Side-chain replacements in a minibinder against a cyanobacterial protein

The binder covered a surface of helix, strands and adjoining loops, where aromatic and aliphatic side chains lay among charged ones. That surface belonged to a putative restriction endonuclease domain-containing protein from Cyanophyceae, and the 88-residue minibinder faced it mainly with its first two helices. All structures and binding outcomes here were computed, and none was checked by experiment.

Target sequence: MITIAKWSVEDYHKIIETGILNDRPVELLEGTIIEMSPESPLHRKKCDAVADYLRDKLKGYAKVYEAHPITLSTSEPEPNIAIVRLPVSLYDNHHPYPEDIYWLIEISDKTLTKDLQQKRLIYAQAGIKEYWVIDVEKRELKVFKNLLNRNYQQEETYTKWTI

Starting binder sequence: MTEVELIAAYFQPYRRALRALRRIERAIERHGVPDREELISAALLKMMEALAAGSREDLEGEYEELVEEIERGEGERARRRLLLWRRR

Co-folded model of the target and the binder:
């Protein structure tokens, strides 16, 4: 039997402070350090477009972070987009906590299973009230909401046929 | 901008509420109501919770009542109502 070492968020921060991970794009998911794939130009362009739209609509009301860590109890993911409360000085000494987060967005090009299964469960367990997955291939917006007992009770799918 | 169009459609039912949120912010500024950022956060949280629940409640009307209270000089009463929205 192989037992994979689990890292706490505190231990993960210590590892980051050493600088040994500075050139590796990683996130912490349920105690496991996960290396992220290089981002394609198409994925970056879609993240930029979504973030720019939301910044325009939420100007003065919320901060739109891109690929910014958030701190959960056993994870520190870097969601493509996080919509968080103001003022930004709240984040001078720590990343956003679940109580700071209005919702998260993953833009899924090659990570759809991870975003719909693993990350959805992590975010629901952490108390994130609303989570979006944009499926780039299918051109769909999936909205997970109505969080009750750490589970999303409602899922909506928006496509060109429903708008 | 297909992804943006999908997002825009999702928010379409709440466009009037977003306008009223701006009026709350301006009233808070005009009348010097304390804790501006906390109050705006509470109002935005209420809007996001309504979206998340699929509610069709008249959120714009609730925001307009708050604006009226602040404009009447009852900003502390409006502040207490907003802060109750943040409680779980």
């Amino acid at each position: 039997m192989i037992t994979i070492a689990k890292w706490s968020v505190e231990d993960y921060h210590k590892i980051i402070e050493t600088g040994i991970l500075n050139d590796r794009p990683v996130e912490l998911l349920e105690g496991t350090i996960i290396e992220m794939s290089p981002e394609s130009p198409l994925h970056r362009k879609k993240c930029d477009a979504v973030a720019d739209y939301l910044r325009d609509k939420l100007k003065g009301y919320a901060k739109v972070y891109e690929a910014h860590p958030i701190t959960l109890s056993t994870s520190e993911p870097e969601p493509n987009i996080a919509i968080v409360r103001l003022p930004v000085s709240l984040y001078d000494n720590h990343h956003p906590y679940p109580e700071d987060i209005y919702w998260l967005i993953e833009i899924s090009d090659k990570t759809l299973t991870k975003d719909l299964q693993q990350k959805r469960l992590i975010y629901a367990q952490a108390g994130i009230k609303e989570y979006w997955v944009i499926d780039v291939e299918k051109r769909e917006l999936k909205v997970f909401k109505n969080l009750l007992n750490r589970n999303y009770q409602q899922e909506e799918t928006y496509t060109k046929w429903t708008i | 901008m297909t992804e943006v169009e999908l997002i825009a459609a999702y928010f379409q039912p709440y466009r009037r509420a977003l306008r009223a949120l701006r009026r709350i912010e301006r009233a808070i500024e005009r009348h010097g109501v304390p804790d501006r950022e906390e109050l705006i956060s509470a109002a935005l949280l209420k809007m996001m919770e309504a979206l998340a629940a699929g509610s069709r409640e008249d959120l714009e009307g609730e925001y307009e009542e708050l604006v009226e209270e602040i404009e009447r000089g009852e900003g502390e009463r409006a502040r207490r109502r907003l802060l109750l929205w943040r409680r779980r």

Each round modified the current lead, meaning the best design up to that point, and was compared with it.

Round 1. The replacement R15E reversed the charge of a residue in binder helix 1 that had no consistent contact with the target. Predicted binding was stronger, and the variant became the current lead. E15 formed a salt bridge with target K57, and binder F11 gained contacts with target L54 and K57, although binder S41 lost its hydrogen bonds to target Y102. A carboxylate probably suited the nearby lysine better than a second positive charge had.

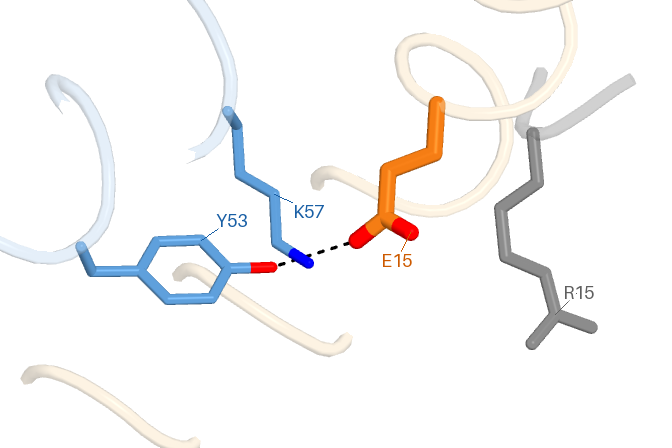
R15E beside target Y53 and K57, with the old side chain in gray, the new one in orange and target residues in blue. The close-ups each come from a single predicted structure, whose polar contacts are dashed; the description keeps to bonds found in a majority of the models.

Round 2. A9R lengthened a helix 1 residue that had rested against target I163. With the current lead as the baseline, it raised predicted affinity and was carried forward. R9 only grazed target K160 in this model, so the contacts did not explain the gain.

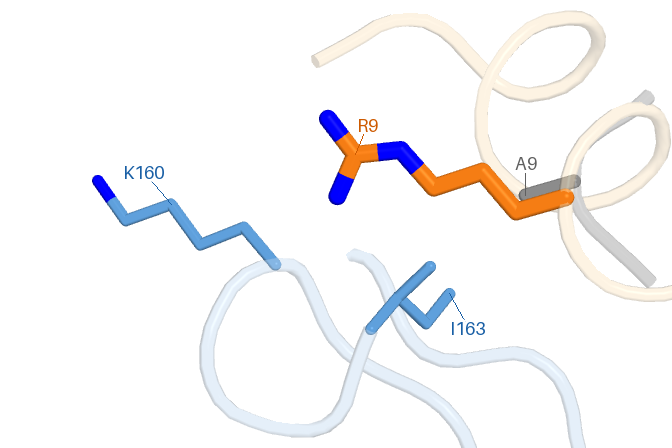
A9R with target K160 and I163.

Round 3. L6G removed a helix 1 side chain that had lain against target R139, E140 and T159. In terms of modelled binding, this was a large step backward, and it was dropped. G6 made only glancing contacts, while binder I7 lost target I134 and binder Y10 lost target L141. The missing packing was a likely cause, possibly compounded by glycine's tendency to loosen a helix.

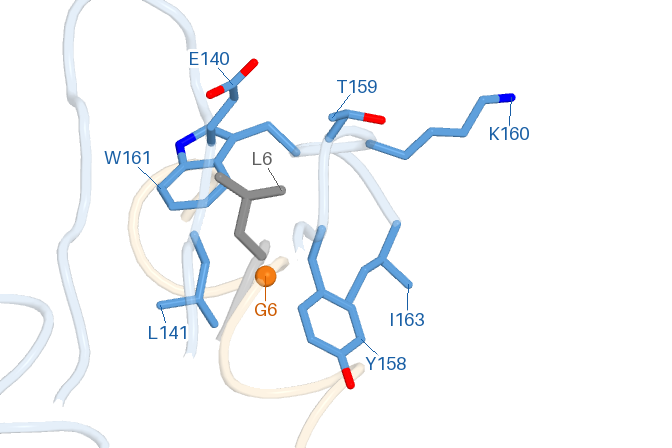
L6G with target E140, L141, Y158, T159 and their neighbours.

Round 4. M1K+R9M changed the binder's first residue, which had contacted target K160, and the arginine that brushed the same lysine. The pair weakened predicted affinity, so the current lead stood. K1 found no lasting partner, while M9 settled against target Y158 and I163. That added nonpolar contact apparently did not offset what was given up, but the loss could not be assigned to either replacement.

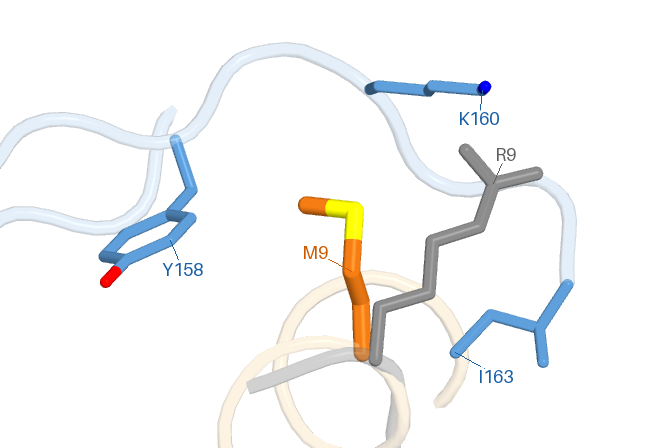
R9M with target Y158, K160 and I163.

Round 5. A52Q altered a helix 2 residue that had touched target K129 and shared a backbone-to-backbone hydrogen bond with target N146. Computed binding was stronger afterward, and Q52 joined the current lead. The glutamine kept that bond, added one to the backbone of target Y102 and lay against target E130. Its length and amide group probably let it reach polar partners unavailable to alanine.

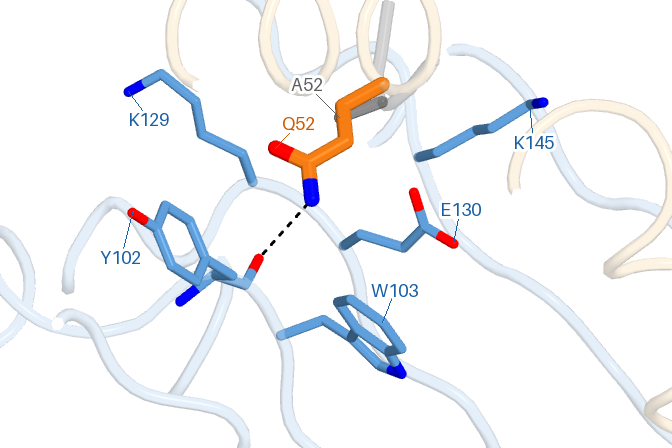
A52Q with target Y102, W103, K129, E130 and K145.

Round 6. Y10V+E15D shortened two helix 1 side chains. Y10 had hydrogen-bonded to target E130 and sat against target W132, L141, V143 and Y158, while E15 had paired with target K57. Predicted affinity stayed near that of the current lead, which was retained. V10 lost E130 but kept the nonpolar contacts, and D15 preserved the salt bridge. Extra packing by binder V4, L6 and I7 may have made up for the missing hydrogen bond.

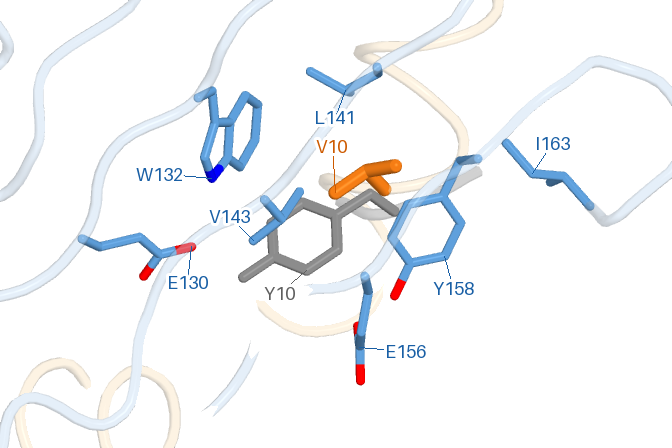
Y10V amid target residues including E130, W132, L141, V143 and Y158.

Round 7. L6K+Q52N replaced the binder leucine beside target R139, E140 and T159, along with the glutamine that engaged target Y102, E130 and N146. For predicted binding, the pair was a major setback and was discarded. K6 hydrogen-bonded to the backbone of target R139 and still packed nearby. N52 stayed with target N146 but no longer reached Y102 or E130, and binder R9 lost hydrogen bonds it had by then made to the backbone of target T159 and K160. Either the shorter amide or disturbance around the lysine could have been responsible.

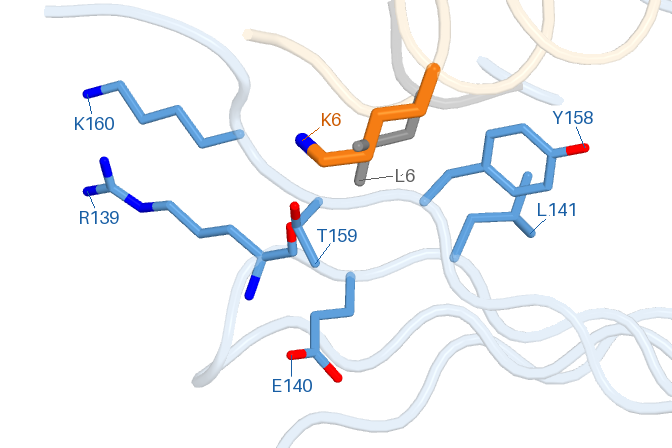
L6K with target R139, E140, L141, Y158, T159 and K160.

Round 8. F11L exchanged the helix 1 ring that had nestled among target L54, K57, W103 and W132. It greatly weakened predicted affinity, and F11 stayed. L11 only skimmed target L54 and W132, and binder Y14 lost a hydrogen bond to target E130. Although hydrophobic, leucine probably lacked the reach and flat face needed to fill this tryptophan-lined pocket.

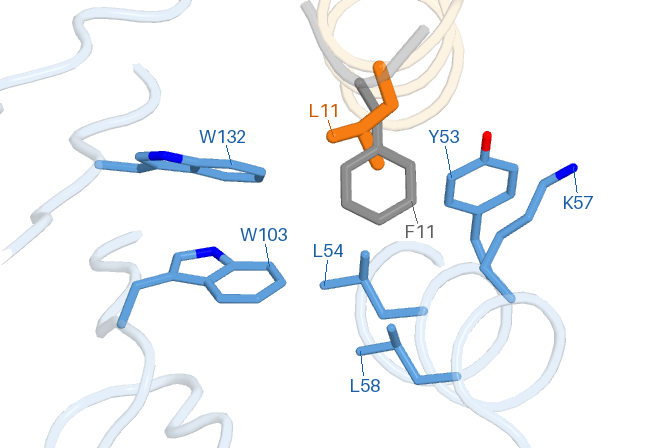
F11L with target Y53, L54, K57, L58, W103 and W132.

Round 9. R9N+L44F involved both binder helices. R9 had hydrogen-bonded to the backbone of target T159, K160 and T162, and L44 had leaned on target Y61 and Y102. Modelled binding was about the same, and neither replacement was kept. N9 still bonded to target T159 and T162, while F44 extended its packing to target L58 and A62. Both may have been tolerated, or a gain at one position may have masked a loss at the other.

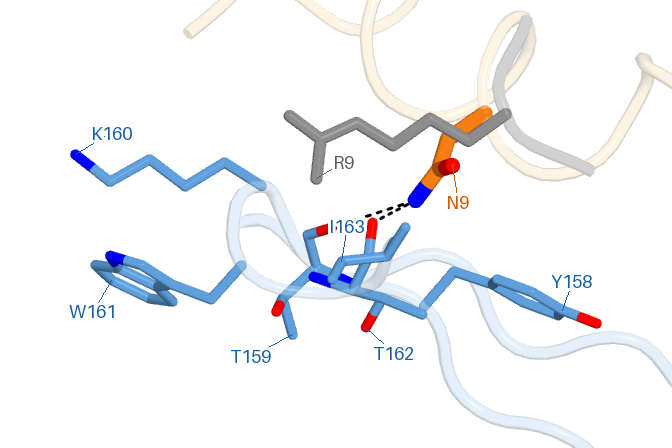
R9N beside the target stretch from Y158 to I163.

Round 10. F11Q put an amide in place of the binder ring that contacted target L54, K57, W103 and W132. Against the current lead, it sharply lowered computed affinity and was set aside. Of those partners, Q11 retained only W132. A flexible polar side chain was presumably a poor substitute in such a nonpolar pocket.

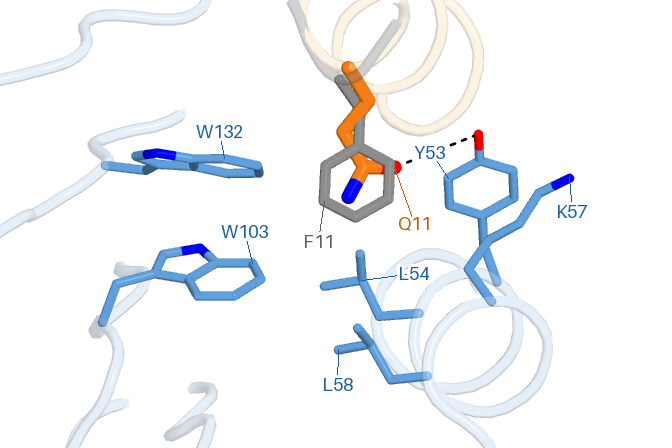
F11Q with target Y53, L54, K57, L58, W103 and W132.

Round 11. V4A+L18Y shrank one helix 1 residue and enlarged another. V4 had touched target A49 and Y53, and L18 had touched target L58 and Y61. In predicted binding, the variant fell far behind the current lead and went no further. It could not be placed reliably on the target, leaving no new contacts to interpret. Lost packing at position 4 and crowding at position 18 were both possible, but neither was established.

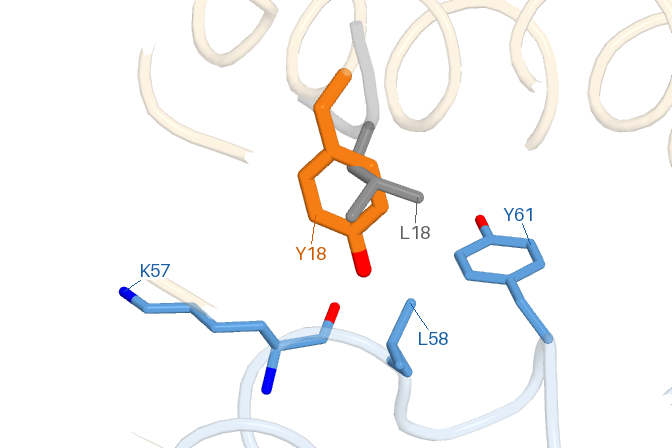
L18Y with target K57, L58 and Y61, the variant superimposed on the earlier design's pose.

Round 12. E25D+L44M changed a helix 1 glutamate hydrogen-bonded to target Y61 and the helix 2 leucine lying against target Y61 and Y102. Together they improved predicted affinity, and both entered the current lead. D25 kept the hydrogen bond and also packed against the tyrosine, M44 kept the leucine's partners, and binder Q52 gained a hydrogen bond to target E130. A few contacts elsewhere were lost. A better fit around target Y61 was plausible, though neither replacement could be credited separately.

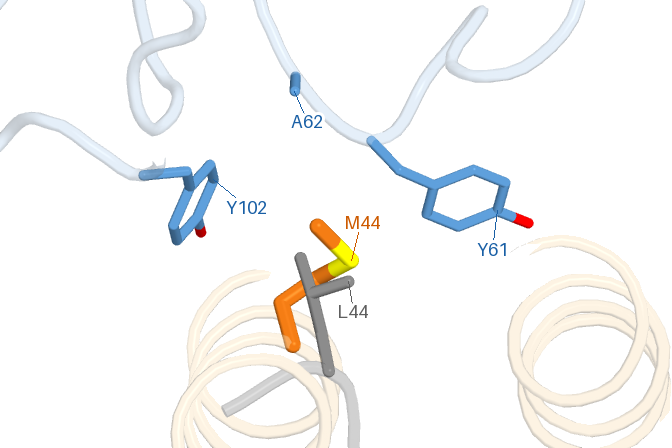
L44M with target Y61, A62 and Y102.

Round 13. F11Y added a hydroxyl to the binder ring seated among target L54, K57, W103 and W132. Binding was predicted to be weaker, and the current lead was unchanged. Y11 made only faint contact with target W103, and binder E15 lost a hydrogen bond to target Y53. The pocket probably had no room or partner for the hydroxyl, which would have kept the ring from seating fully.

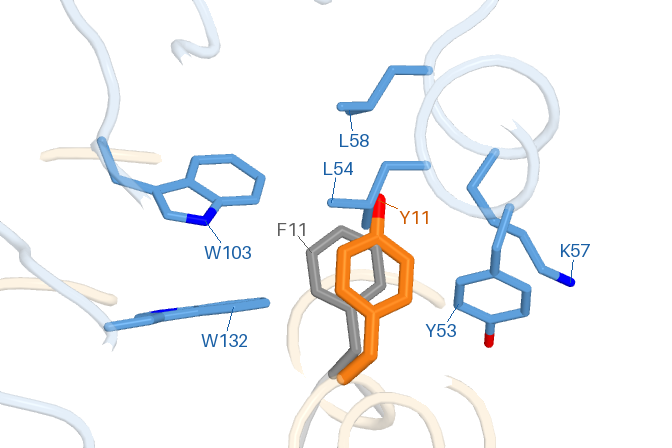
F11Y with target Y53, L54, K57, L58, W103 and W132.

Round 14. L6R introduced a charge where the binder leucine had been touching target E140, Y158 and T159. Expected affinity remained roughly at baseline, so L6 was retained. R6 preserved those contacts, lay along target R139 and hydrogen-bonded to its backbone. The arginine's aliphatic stem apparently stood in for leucine as glycine could not. This also suggested that positive charge at position 6 was not enough to explain round 7.

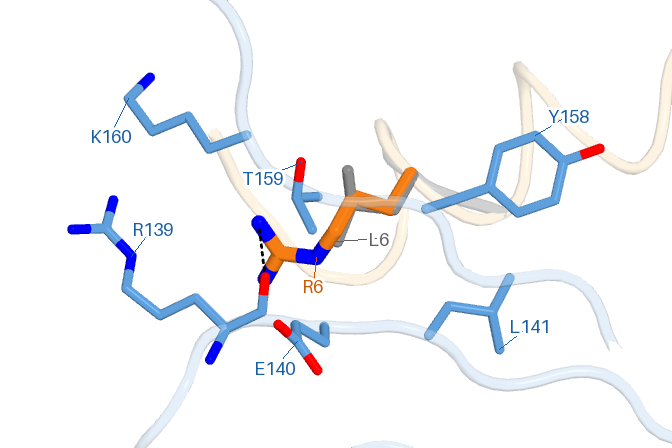
L6R with target R139, E140, L141, Y158, T159 and K160.

Round 15. Y10L+M44F replaced the binder tyrosine that bonded to target E130 and contacted W132, V143 and Y158, along with the methionine against target Y61 and Y102. In terms of computed binding, this was a large step down from the current lead, and it was not kept. L10 lost target E130 and V143 while picking up L141, F44 added target L58 and A62, and binder F11 lost target W132. Since V10 and F44 had each appeared in a roughly neutral pair, neither the lost hydrogen bond nor the phenylalanine was an obvious sole cause. The combination may have shifted the packing around binder F11.

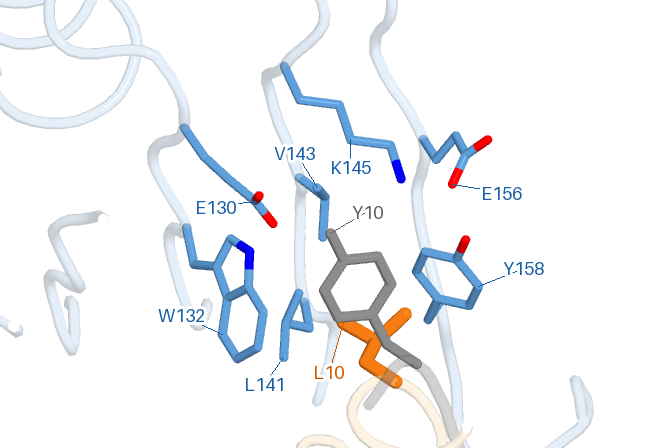
Y10L amid target residues including E130, W132, L141, V143 and Y158.

The best design overall came from round 12 and carried A9R+R15E+E25D+L44M+A52Q. Its predicted binding was far better than that of the starting design, and its interface was modelled with confidence.

Final binder sequence: MTEVELIARYFQPYERALRALRRIDRAIERHGVPDREELISAAMLKMMEALQAGSREDLEGEYEELVEEIERGEGERARRRLLLWRRR

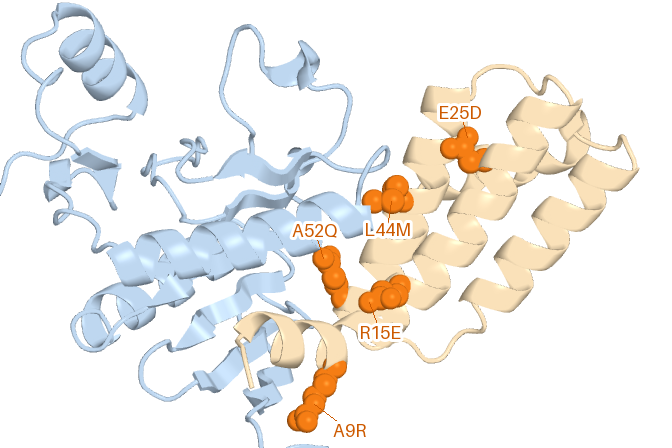
The final complex, with the target in pale blue, the binder in pale orange and side chains that differ from the start as orange spheres.

Taken together, the predictions favored a nonpolar face on binder helix 1, centred on a phenylalanine at position 11 against target L54, W103 and W132. Binder V4, I7, Y10 and L18 extended that face, although none was varied alone. Position 6 appeared to need a side chain long enough to pack near target E140 and T159, and leucine and arginine served about equally.

Around this core, the predictions favored an acidic residue at binder position 15 opposite target K57, arginine at 9 near the backbone of target T159 and T162, and glutamine at 52 reaching target Y102 and E130. Aspartate at 15 and asparagine at 9 were tolerated within pairs. Binder D25 and M44 were favored together around target Y61.

The predictions argued against leucine, glutamine or tyrosine at binder position 11 and glycine at 6. They also disfavored M1K+R9M, L6K+Q52N, V4A+L18Y and Y10L+M44F, each judged only as a pair.